# Substitutions in a minibinder for a bacterial ArsR family regulator

The starting design is a 63-residue minibinder that rests two helices against a helical face of its target, an ArsR family transcriptional regulator. Its first helix makes most of the contacts. Every structure and binding effect described here is predicted by computation, not measured.

Target: MDADSLSRAFAALADPTRRDLLSRLTLGDATVGELAAPYDMSLQAVSKHLTVLESAGLVTRRRDAQRRPVHLDAEVLGELTDWIDRHRAAAEARYSRLDEVLQQLEDPVPSSTPRSTDSPEGPP

Starting design: MSYEERLDRLDKYIALGMHLHRAPVLSDPESSDEQVADAREIGRMADKVVEELLERARRRAAQ

## Round 1: Y13R and L20F

Binder Tyr13 packs on target Thr81 and Ile84 and hydrogen-bonds to Asp85 and the Thr81 backbone. Binder Leu20 lies against target Trp83, His87 and Arg88. Is changing both a predicted downgrade?

Yes, a large one. No reliable bound structure emerges, and neither substitution can be blamed individually.

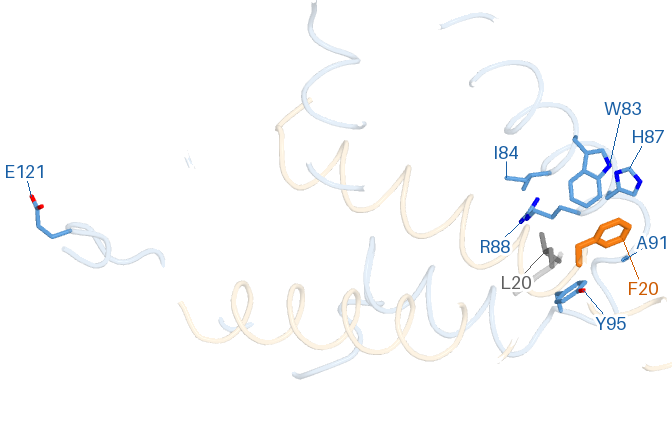
L20F near target Trp83, His87 and Arg88, with the old side chain gray, the new one orange and target residues blue. Only one of the repeated predictions is pictured each time, with dashes for its possible hydrogen bonds; the text follows the consensus of the predictions, so the two can differ.

## Round 2: Q35E

Gln35, on the binder's second helix, hydrogen-bonds to target Asp4. Which direction does predicted binding move with Q35E?

Downward. Glu35 has no lasting contact with the target. The likely cause is that a hydrogen-bond donor has become a negative charge beside an aspartate.

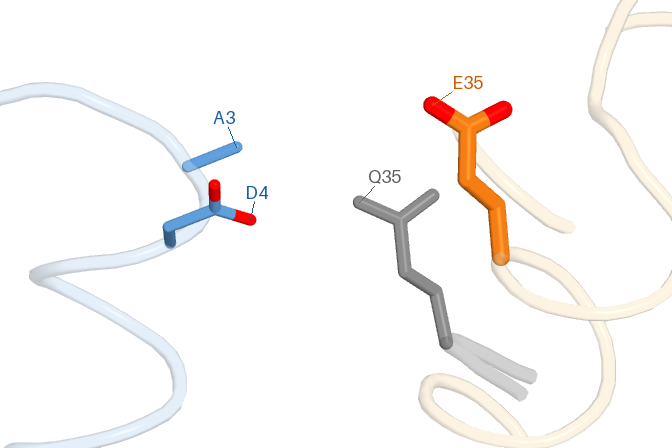
Q35E beside target Ala3 and Asp4.

## Round 3: L20M and R22A

Binder Leu20 touches target Trp83, His87 and Arg88, while binder Arg22 has no consistent partner. Tighter or looser binding after both substitutions?

Much looser, by prediction, with no dependable complex. Leu20's contacts make it the natural suspect, but the effects cannot be separated.

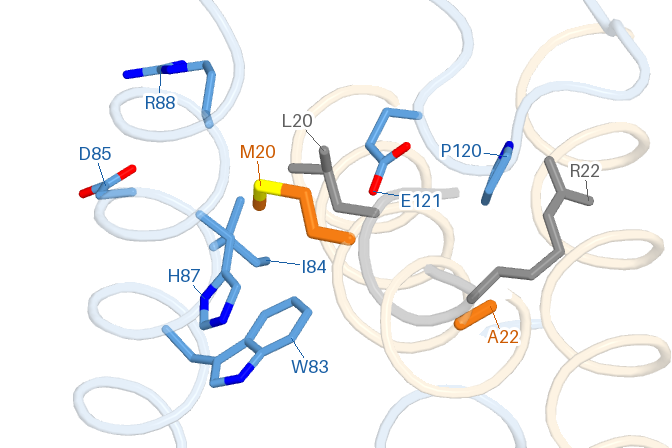
L20M and R22A, with the designs superimposed, near target Trp83, His87 and Arg88.

## Round 4: L20E

Now binder Leu20 alone changes, at the same Trp83, His87 and Arg88 patch. Should we expect a downgrade?

Yes, a severe one, with no trustworthy binding pose. Despite the nearby arginine, glutamate probably cannot replace the hydrophobic packing. Since the earlier phenylalanine and methionine variants also fare badly, leucine's shape may matter too.

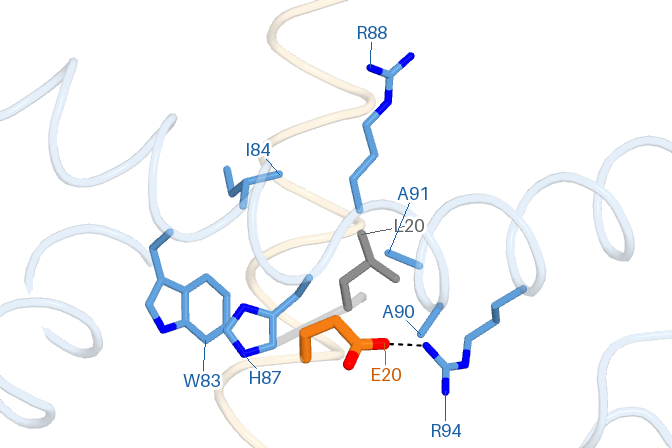
L20E among target Trp83, Ile84, His87 and Arg88.

## Round 5: I14Q

Binder Ile14 packs against target Leu13 and Arg19. Which way does modelled binding go with glutamine?

Sharply downward, and the binder cannot be placed with confidence. A polar amide is probably a poor neighbor for the target's leucine.

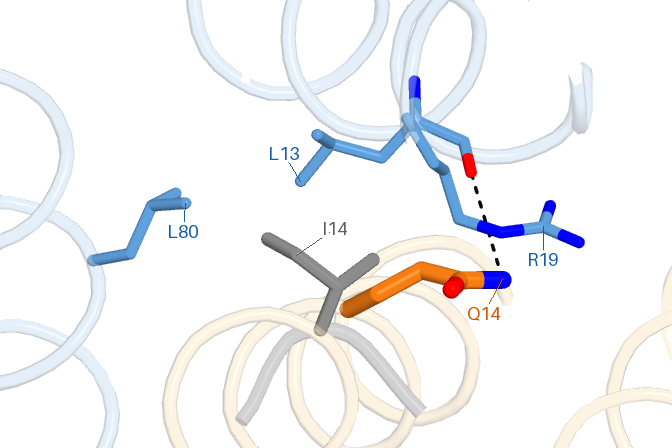
I14Q near target Leu13, Arg19 and Leu80.

## Round 6: Y13M

Binder Tyr13 combines packing on target Thr81 and Ile84 with hydrogen bonds to Thr81 and Asp85. Is computed binding tighter or looser with methionine?

Far looser. Methionine lacks both ring and hydroxyl, but without a credible complex the cause stays unclear.

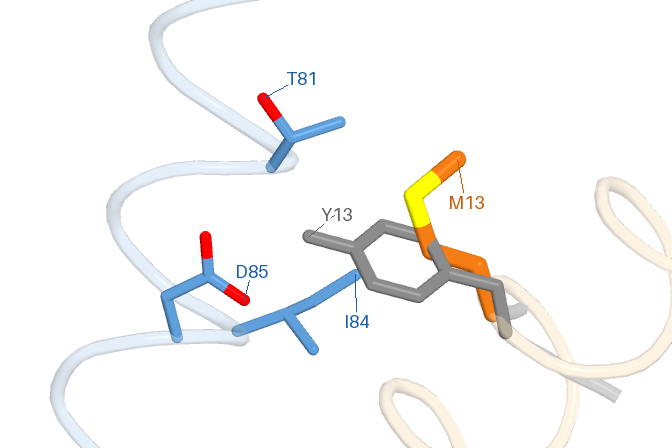
Y13M beside target Thr81, Ile84 and Asp85.

## Round 7: Y13V

Valine takes binder Tyr13's place against target Thr81, Ile84 and Asp85. Does this count as a predicted downgrade?

Yes, a steep one, again without a reliable pose. Valine may be too short to reach this surface, and it also favors helices less.

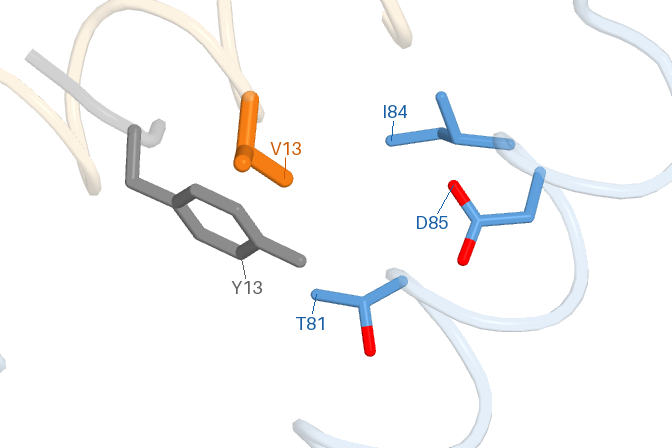
Y13V beside target Thr81, Ile84 and Asp85.

## Round 8: Y3H

Early in the first helix, binder Tyr3 packs on target Asp20, Ser23 and Arg24, and hydrogen-bonds to Asp20's side chain and backbone. Where does histidine take predicted binding?

Upward, so Y3H is carried forward. His3 hydrogen-bonds to both Asp20 and Arg24 and still packs on Arg24, while binder Glu52 gains contact with target Pro16. Imidazole can both donate and accept hydrogen bonds, which plausibly suits these oppositely charged neighbors.

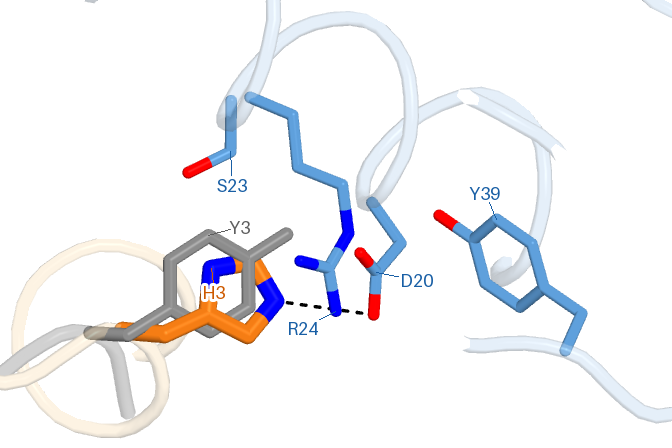
Y3H near target Asp20, Ser23 and Arg24.

## Round 9: H21F

Binder His21 sits among target Leu6, Ser7, Phe10 and Trp83, hydrogen-bonding to Ser7. Should we expect tighter or looser binding with phenylalanine?

Tighter, and H21F joins Y3H in the best design so far. Phe21 gives up the hydrogen bond, keeps the packing and also reaches target Ala3. This largely hydrophobic pocket appears to value a nonpolar ring above a bond to serine.

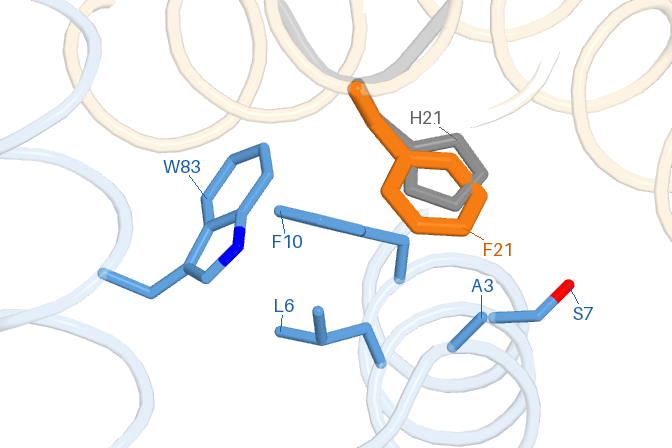
H21F among target Ala3, Leu6, Ser7, Phe10 and Trp83.

## Round 10: H3W

Binder His3 bridges target Asp20 and Arg24. Is tryptophan a predicted step down from the best design so far?

Yes, so His3 stays. Trp3 still bonds to Asp20 and packs on Ser23, Arg24 and Leu27, but loses the hydrogen bond to Arg24. Binder Arg6 and Leu10 also lose contact with target Leu27 and Ser23, respectively. The bulky indole, whose nitrogen only donates, may crowd them out.

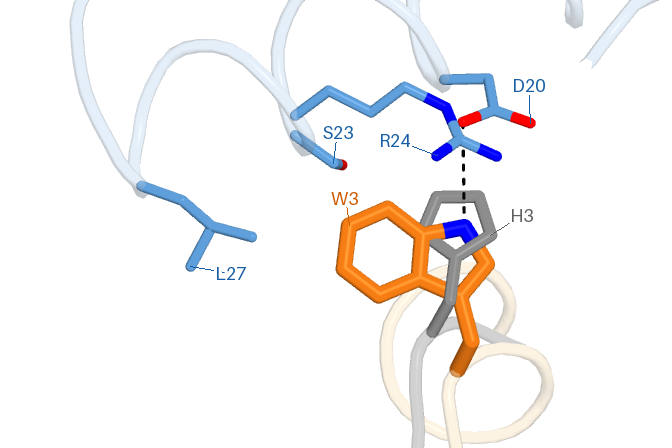
H3W near target Asp20, Ser23, Arg24 and Leu27.

## Round 11: Y13L

Binder Tyr13 still packs on target Thr81 and Ile84 and bonds to Thr81 and Asp85. Which direction does computed binding move with leucine?

Nowhere much, and Tyr13 is retained. Leu13 keeps the packing without the hydrogen bonds, and binder Leu16 now touches target Ile84, perhaps compensating. Those bonds therefore seem dispensable in this variant. Comparison with methionine and valine is imperfect, since those variants lack His3 and Phe21.

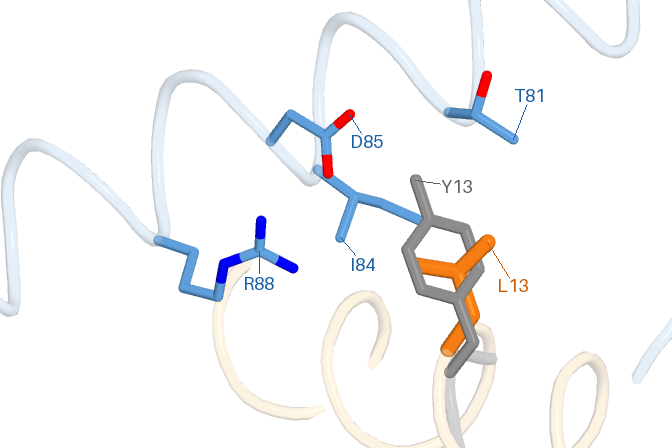
Y13L near target Thr81, Ile84, Asp85 and Arg88.

## Round 12: Y13R and I14M

Binder Tyr13 touches target Thr81, Ile84 and Asp85, and binder Ile14 touches target Leu13 and Arg19. Tighter or looser after this pair?

Much looser in the prediction. Arg13 forms a salt bridge with Asp85 but leaves Ile84, and Met14 adds contacts with Phe10 and Leu80. The binder shifts, however, separating its Leu20, Gln35 and Ile42 from target Arg88, Asp4 and Phe10, respectively. These losses may outweigh the gains, though neither substitution is isolated.

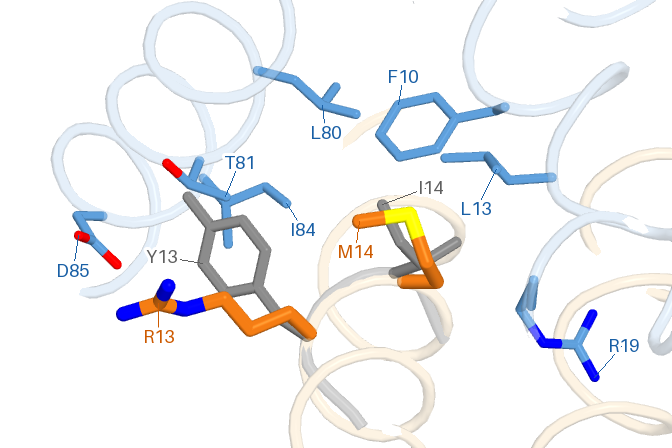
Y13R and I14M, with the designs superimposed, near target Leu13, Arg19, Thr81 and Asp85.

## Round 13: Y13F

Phenylalanine removes only the hydroxyl through which binder Tyr13 bonds to target Thr81 and Asp85. Is that a modelled downgrade?

Yes, a large one. Phe13 still packs on Thr81 and Ile84, while binder Ile14 loses target Arg19. Missing hydrogen bonds cannot be the whole reason, because leucine lacks them too. Perhaps the ring fits well only when its hydroxyl anchors it, but the contacts do not settle this.

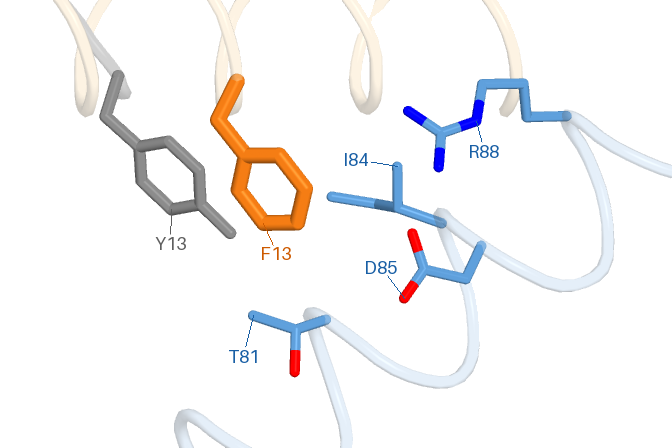
Y13F near target Thr81, Ile84, Asp85 and Arg88.

## Round 14: Q35E

With His3 and Phe21 in place, binder Gln35 still hydrogen-bonds to target Asp4. Which way does glutamate move predicted binding here?

Far downward. Glu35 again finds no stable partner. The result on both backgrounds is consistent with a lost hydrogen bond and repulsion from Asp4.

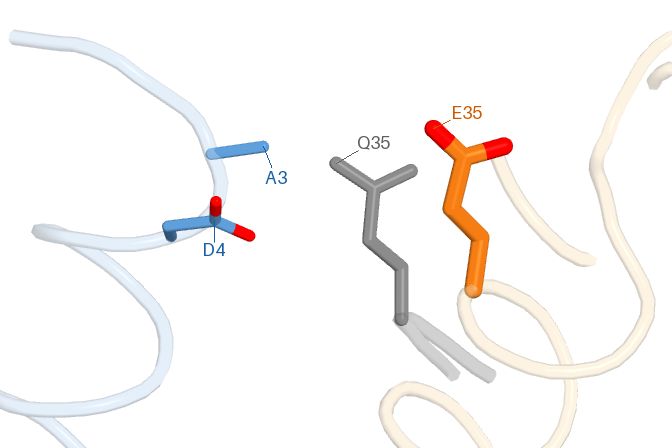
Q35E beside target Ala3 and Asp4.

## Round 15: L10K

Binder Leu10 packs on target Arg19, Leu22 and Ser23. Is binding expected to tighten or loosen with lysine?

It loosens greatly, leaving no convincing complex. Lysine likely sacrifices hydrophobic packing while putting a positive charge near Arg19.

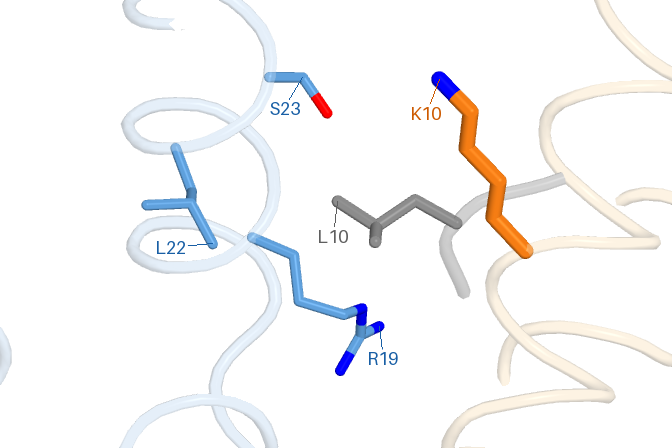
L10K among target Arg19, Leu22 and Ser23.

## Round 16: P24H and V49I

Binder Pro24 only grazes target Trp83 and His87, and Val49, on the second helix, packs on target Arg19. Is changing both a predicted downgrade?

No, an upgrade, and both are kept. His24 packs on Trp83, and Ile49 maintains the contact with Arg19. The larger side chains may fill the interface more fully, but the credit cannot be divided.

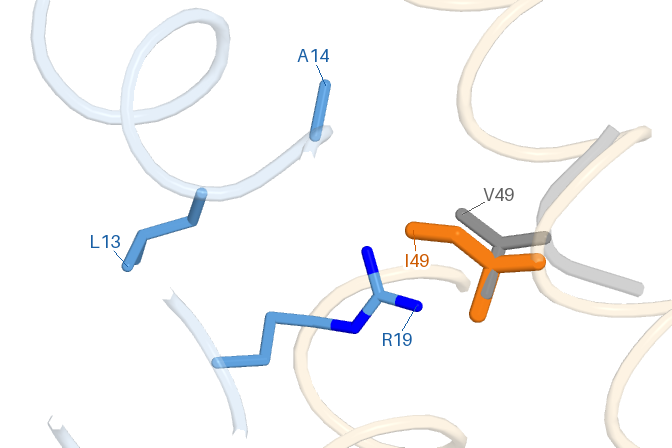
V49I near target Leu13, Ala14 and Arg19.

## The resulting design

The best design overall carries Y3H, H21F, P24H and V49I. It has a confidently modelled interface and is predicted to bind far better than the starting design.

Final design: MSHEERLDRLDKYIALGMHLFRAHVLSDPESSDEQVADAREIGRMADKIVEELLERARRRAAQ

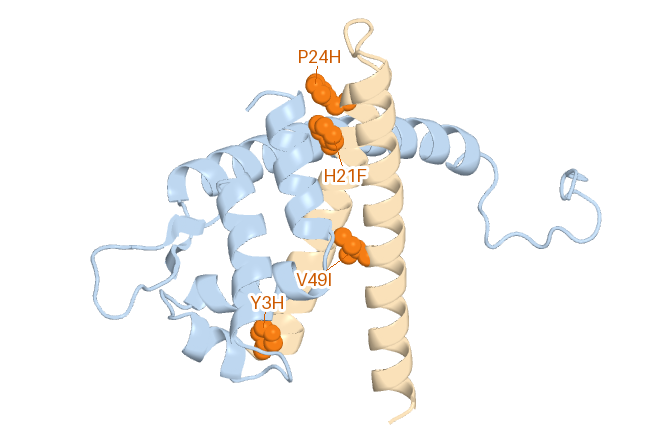
The final complex, with the target pale blue, the binder pale orange and side chains that differ from the start as orange spheres.

## What this target wants from a binder

The predictions favor a hydrophobic center on the binder's first helix: Leu10 by target Arg19 and Ser23, Ile14 on Leu13, Leu20 on Trp83, His87 and Arg88, and Phe21 in the pocket lined by Leu6, Phe10 and Trp83. Binder position 13 does best with tyrosine or leucine against target Thr81 and Ile84.

Around that center they favor matched polar partners: compact His3 between target Asp20 and Arg24, and neutral Gln35 beside target Asp4. Binder His24 and Ile49 are supported only as a pair. Binder Asp11 and Glu52 form salt bridges with target Arg19, and binder Met18, Ile42 and Met45 add packing, though none of these is tested by substitution.

The predictions argue against lysine at binder position 10, glutamine at 14, glutamate at 20 or 35, and tryptophan at 3. They also disfavor methionine, valine and phenylalanine at 13, where hydrophobicity alone is not enough.